# Tuning a Minibinder Against a Bacteroidota Response Regulator

The target was a response regulator from Bacteroidota, possibly a single domain of a larger protein.

Target sequence: MKKIAVLDDDLVVLEILEVALGNLYEVKLFDHPNKLISYLDNELPDLIVMDYLLHEKNGDLISKQIKENPVTNHIPIIMFSASILKPEIIENSKCDAYIAKPFDLAELENTIAHHLQNHS

Starting binder, 66 residues: MSSRRLSRRTRAFVAEVRELLEGKEPNEAFFAALKFLDEEDSRDPEIKADYRELMGRLKEILKEQQ

Backbone model:
């Protein structure tokens, strides 16, 4: 079973995504970037889903950090945000996909399956 | 006795999400919930209680449909 890490500071969103994805994947939830980074020191998920707007940090910087680390740079990253991001922010994040909020669960699930298929 | 009146906008949101959940439309309910989280009223304690109830129902529907 593929492992998905989800980073969002909204606990309700995390809980819904755990249920929605948990039938197909092992889901690990993180409400803070530091917890995700610490997790990556010990375990590697098959894919990461993260919100761009996090309380103290922007997800593009976290995405870039993960992609610049040779141990974790192979992990596909899907980033979502409520705002239209400038192209250079998306490009510099090195994320593999970007989804605008609001999104429905089917759009997220299809994007995950697509990127797991390409990176398996 | 405290006021239990929710704003008209918040009542319309709660009714919309509840109707979607009764129709077993969890994707649309989730979409509507994401829109609500951007609203200032989402921080009201009474509204948070309704939100938690509705999202609990959404989780149950998602489990049933899997």

The site examined here included a helical stretch of the target from V12 to N23, the nearby loop residues D10 and A82, and the segment from K101 to A106, which passed from loop into helix.

All structures were modelled, and every verdict on binding came from a computed assessment of the interface, not an experiment. Each step mutated the parent, meaning the best design so far, and was compared with it. The starting binder had no reliable predicted position on the target.

## Step 1: L34Q

L34Q was predicted to stabilize the complex. With glutamine at this position in its second helix, the binder took up a defined pose. Q34 lay against target P102 and F103 and hydrogen-bonded to the F103 backbone. Leucine cannot make that bond with its side chain, so the amide probably helped fix the binder in place. This variant became the parent.

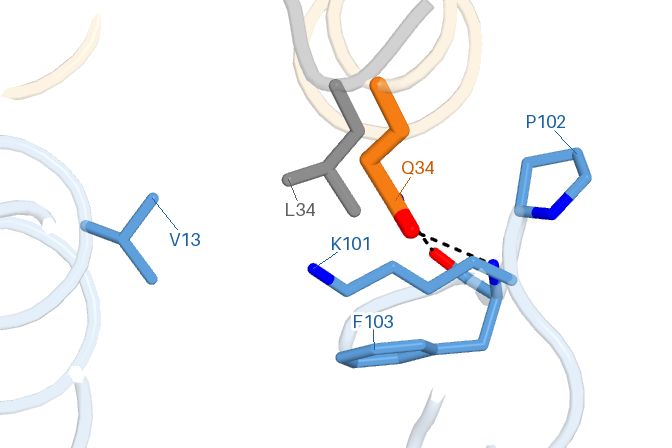
L34Q beside target V13, K101, P102 and F103, with the old side chain gray, the new one orange and target residues blue. Each close-up shows one of several predicted models, with close polar atoms joined by dashes; the text goes by what most predictions agree on, which may be fewer bonds.

## Step 2: M55N+L58F+Q66E

This variant scored below the parent and was dropped, with no dependable pose. In the parent, binder M55 had covered target V12 and I16, L58 had touched I16, and Q66 had contacted N23 while hydrogen-bonding to the V19 backbone. Added polarity at 55, bulk at 58 or charge at 66 could each have been responsible.

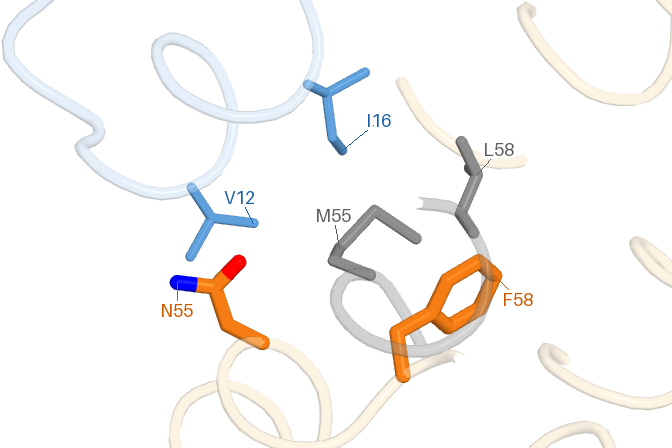
M55N and L58F near target V12 and I16, with the variant overlaid on the parent's pose.

## Step 3: L62Y+Q66V

L62Y+Q66V was predicted to destabilize the complex, and the model could no longer place the binder with certainty. Binder L62 had rested on target L105, where tyrosine may have been too large. Valine at 66 could not reproduce glutamine's hydrogen bond to the target V19 backbone. Either might explain the result, and neither was kept.

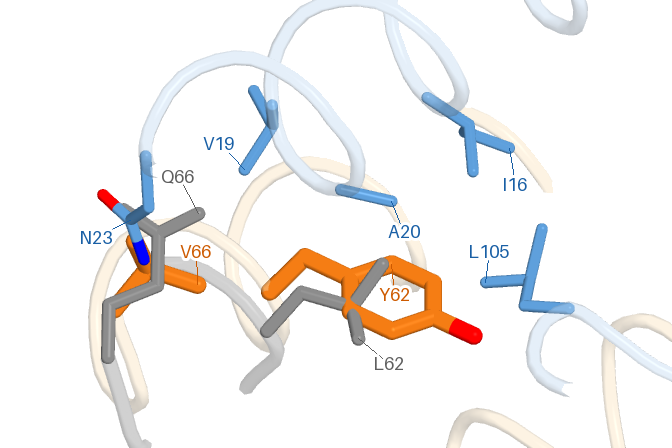
L62Y and Q66V with target I16, V19, A20, N23 and L105.

## Step 4: N27S

N27S scored about level with the parent, which was retained. Asparagine and serine, both small and polar, only grazed target L105 from the binder's second helix, so the interface changed little.

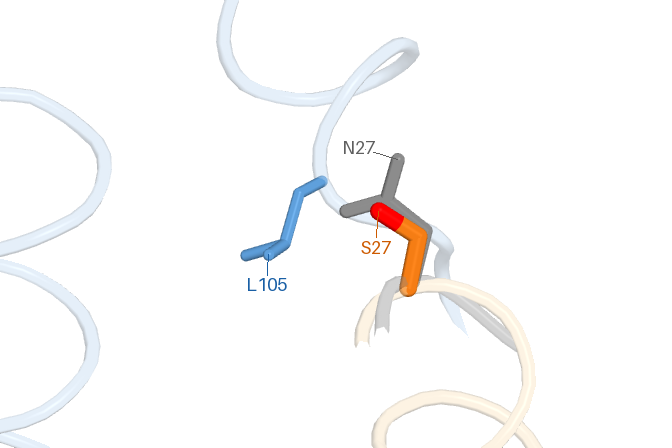
N27S next to target L105.

## Step 5: D38M+L58I

The pair scored above the parent and replaced it. Binder D38 had made no lasting contact, whereas M38 reached target A82, K101 and P102. A long, flexible, nonpolar side chain plausibly suited the alanine, the proline ring and the lysine's hydrocarbon stem. I58 kept leucine's contact with target I16, while binder F31 lost touch with target D104. The new contacts pointed to methionine, although it was not tested alone.

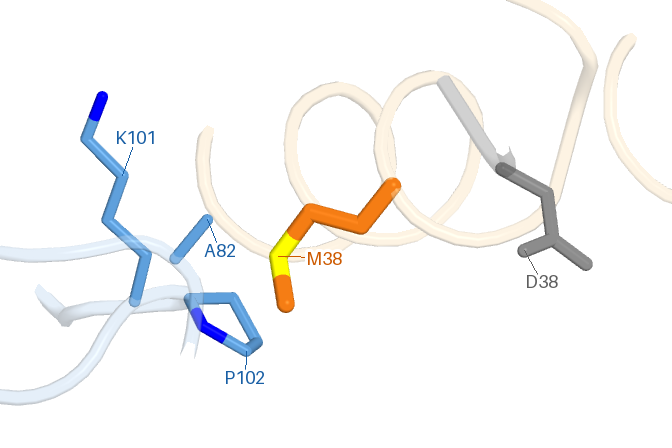
D38M with target A82, K101 and P102, the old binder superimposed on the new pose.

## Step 6: Q34F+Y51R

Q34F+Y51R fell far below the parent and was discarded for a model with no settled pose. Both mutations replaced hydrogen-bonding residues: binder Q34 had bonded to the target F103 backbone, and Y51, in the third helix, had bonded to target D10 while lying against D10 and V12. Arginine might seem a natural partner for aspartate, but it did not rescue this combination.

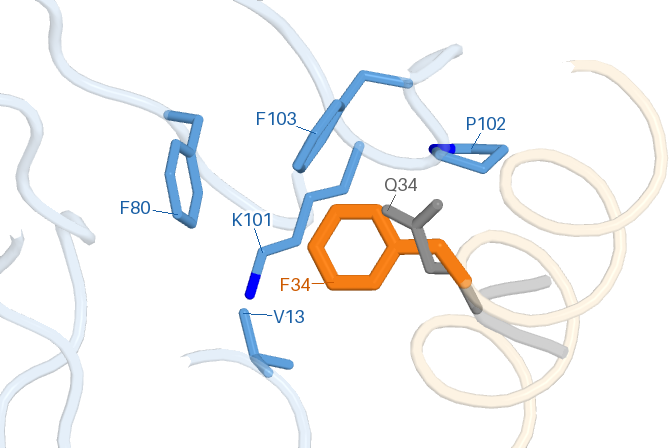
Q34F near target V13, F80, K101, P102 and F103, with the variant overlaid on the parent's pose.

## Step 7: Q34V

Q34V alone was predicted to destabilize the complex severely, leaving no reliable pose, and was rejected. Valine lacks both glutamine's reach and the amide that had bonded to target F103. Leucine, phenylalanine and valine had now all appeared at binder position 34 in poorly defined complexes, suggesting that nonpolar contact could not replace the hydrogen bond.

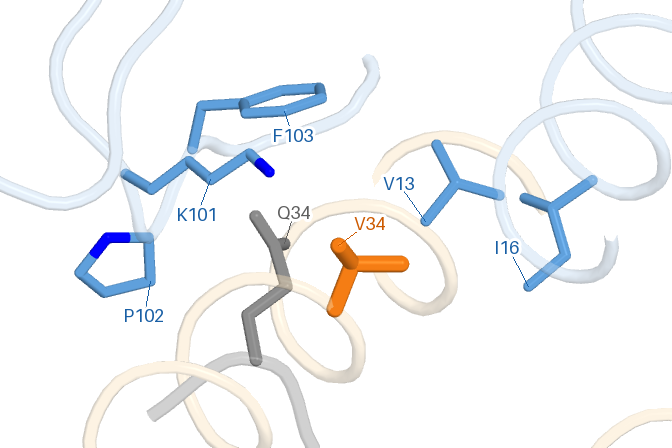
Q34V near target V13, I16, K101, P102 and F103, shown in the parent's pose.

## Step 8: I58R

With I58R, the design scored far below the parent and was set aside. Binder I58 had nestled against target I16, whereas the arginine variant could not be placed convincingly. The likely cost was forcing a long, charged side chain into a hydrophobic contact.

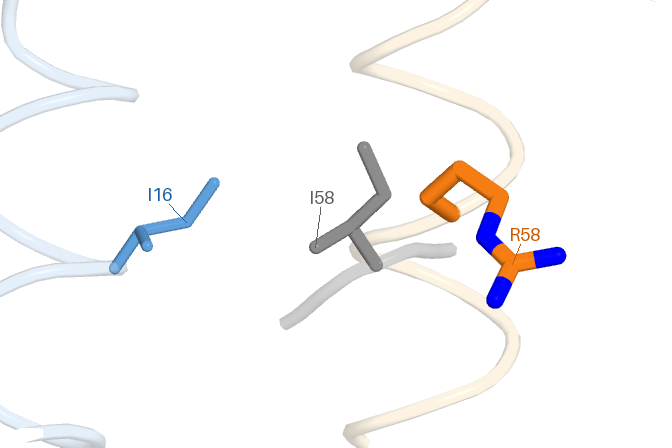
I58R beside target I16, with the variant superimposed on the parent's pose.

## Step 9: T10G+N27S+R52L

Together these mutations were predicted to stabilize the complex, and all three were carried forward. Binder R52 had only brushed target V12, but L52 packed against it, a better chemical match. Binder F31 also regained contact with target D104. Position 10 of the binder stayed off the interface, and S27 still only skimmed target L105. R52L was the likeliest contributor, though the step did not isolate it.

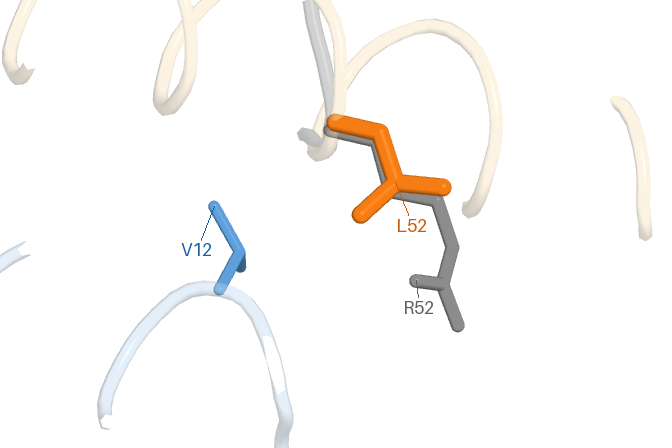
R52L next to target V12.

## Step 10: F31A+R57Q

F31A+R57Q scored above the parent and took its place. Binder F31 had touched target P102, F103 and D104, and alanine kept the last two. Meanwhile binder S27 gained hydrogen bonds to the backbone of target L105 and A106. Removing the ring may have let the second helix settle closer. Position 57 made no stable contact before or after, but an indirect contribution remained possible.

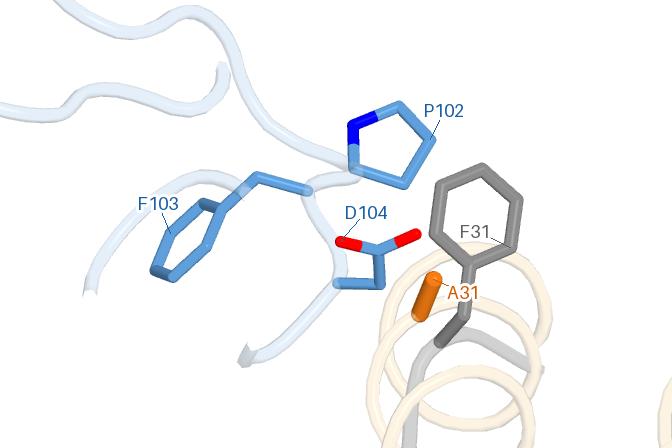
F31A with target P102, F103 and D104.

## Step 11: E60D

E60D left the predicted stability essentially unchanged and was not adopted. It shortened a side chain in the binder's third helix while preserving its charge, and neither version engaged the target.

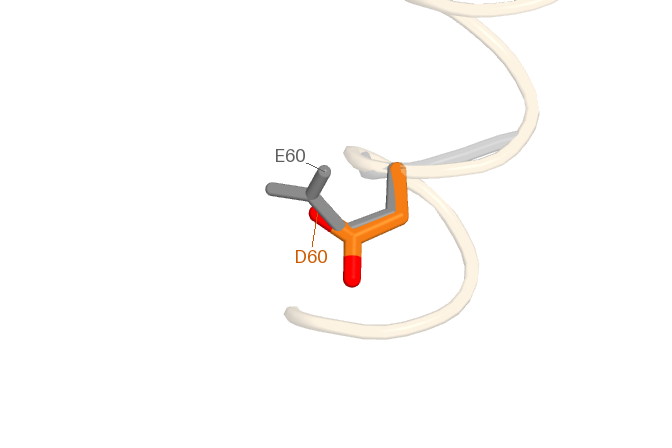
E60D, with no target residue close enough to show.

## Step 12: F13Q+G23E+G56R

This combination scored far below the parent, so the parent stood. The binder shifted to another pose, with R56 grazing target V19 where G56 had grazed V12. Binder positions 13 and 23, in the first helix, had no persistent target contacts in either design. The contacts did not explain the drop, though a disturbance of the binder's own fold was possible.

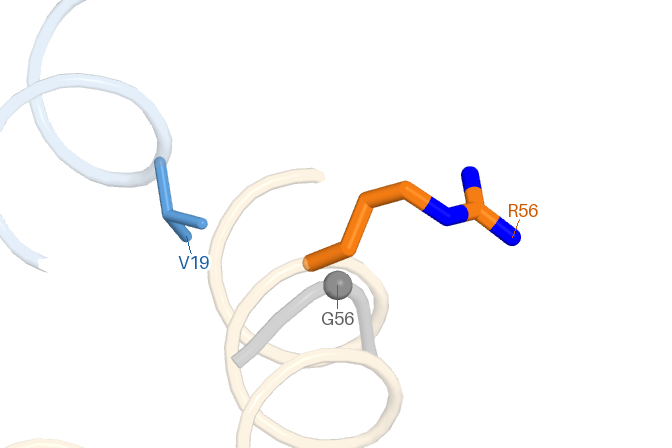
G56R near target V19, with the old binder overlaid on the new pose.

## Step 13: M1P+G56R+K63L

The variant scored roughly even with the parent and was not kept. Binder L63 touched target V19 as K63 had, so the lysine's hydrocarbon stem may already have been sufficient. Neither P1 nor R56 held a contact. The tolerance of G56R here suggested that the previous loss involved F13Q or G23E.

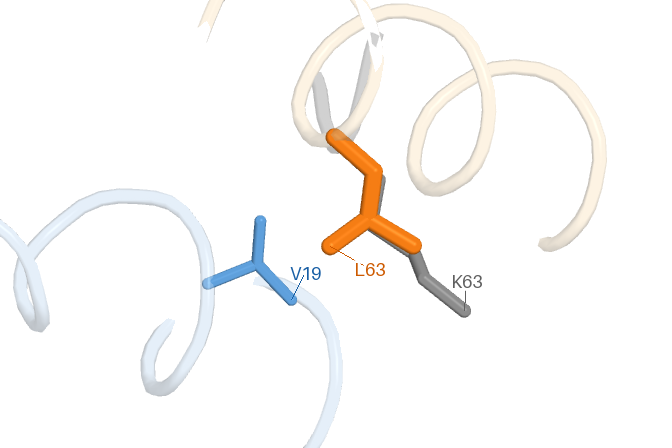
K63L beside target V19.

## Step 14: E22A

Predicted stability hardly moved with E22A, and the parent remained. The mutation removed a charge from the binder's first helix, at a position where neither residue interacted steadily with the target.

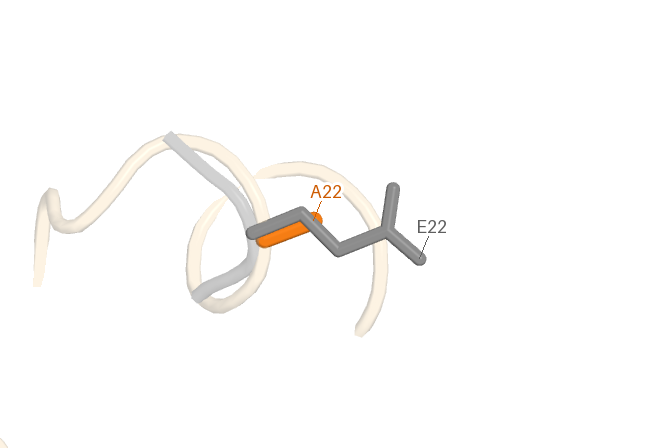
E22A, with no target residue near enough to be drawn.

## Step 15: K35R+Y51V

K35R+Y51V was predicted to destabilize the complex greatly and was rejected. The pose changed, although binder R35 still touched target P102 as lysine had. V51 lost both the tyrosine's hydrogen bond to target D10 and its contact with V12. Valine is short and has no hydroxyl, making Y51V the more probable cause.

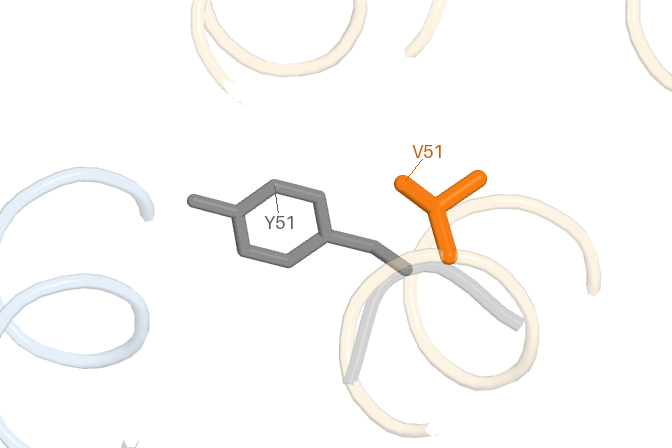
Y51V, with the old binder superimposed on the new pose and no target residue close enough to show.

## Step 16: K35I+I58K

K35I+I58K scored far below the parent, gave no trustworthy pose and was discarded. Binder K35 had lain against target P102, and I58 against I16. Lysine at 58 echoed the arginine of step 8, again suggesting that positive charge was unwelcome beside I16, though K35I may have added to the loss.

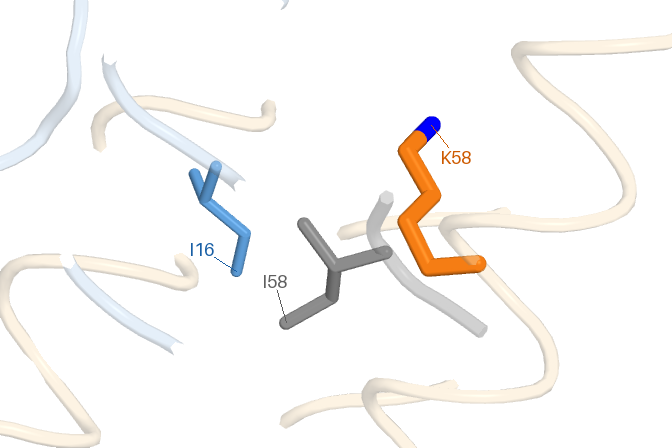
I58K near target I16, with the variant overlaid on the parent's pose.

## The resulting design

The best design was the one from step 10, carrying T10G+N27S+F31A+L34Q+D38M+R52L+R57Q+L58I. It scored far above the starting binder and had a well-defined predicted interface.

Final sequence: MSSRRLSRRGRAFVAEVRELLEGKEPSEAFAAAQKFLMEEDSRDPEIKADYLELMGQIKEILKEQQ

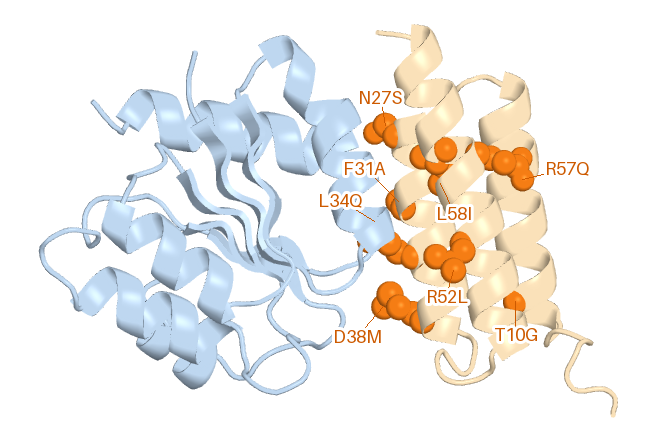
The whole final complex, with the target pale blue, the binder pale orange and side chains that differ from the start as orange spheres.

## What this target wanted

The predictions favored hydrophobic contacts held in register by a few hydrogen bonds. In the binder's second helix, the clearest preference was for glutamine at 34, bonded to the target F103 backbone. Around it, the best design had serine at 27 bonding to the target L105 and A106 backbone, a small residue at 31, K35 on target P102, and methionine at 38 reaching target A82, K101 and P102. Binder F30, never varied, bridged target I16, F103 and L105.

In the third helix, the models favored tyrosine at 51, bonded to target D10, and aliphatic side chains at 52, 55, 58 and 62 to cover target V12, V13, I16 and L105. Binder K59, also never varied, formed a salt bridge with target E15, K63 touched target V19, and the terminal Q66 hydrogen-bonded to target N23. Many of these preferences rested on combined mutations and were therefore tentative.

The predictions argued most clearly against nonpolar residues at binder position 34 and positive charge at 58. Variants that replaced Y51 or Q66 also scored lower, always alongside other mutations. Single changes away from the interface, at 22 and 60, offered no predicted gain, but step 12 cautioned against assuming that every residue without a target contact was free to change.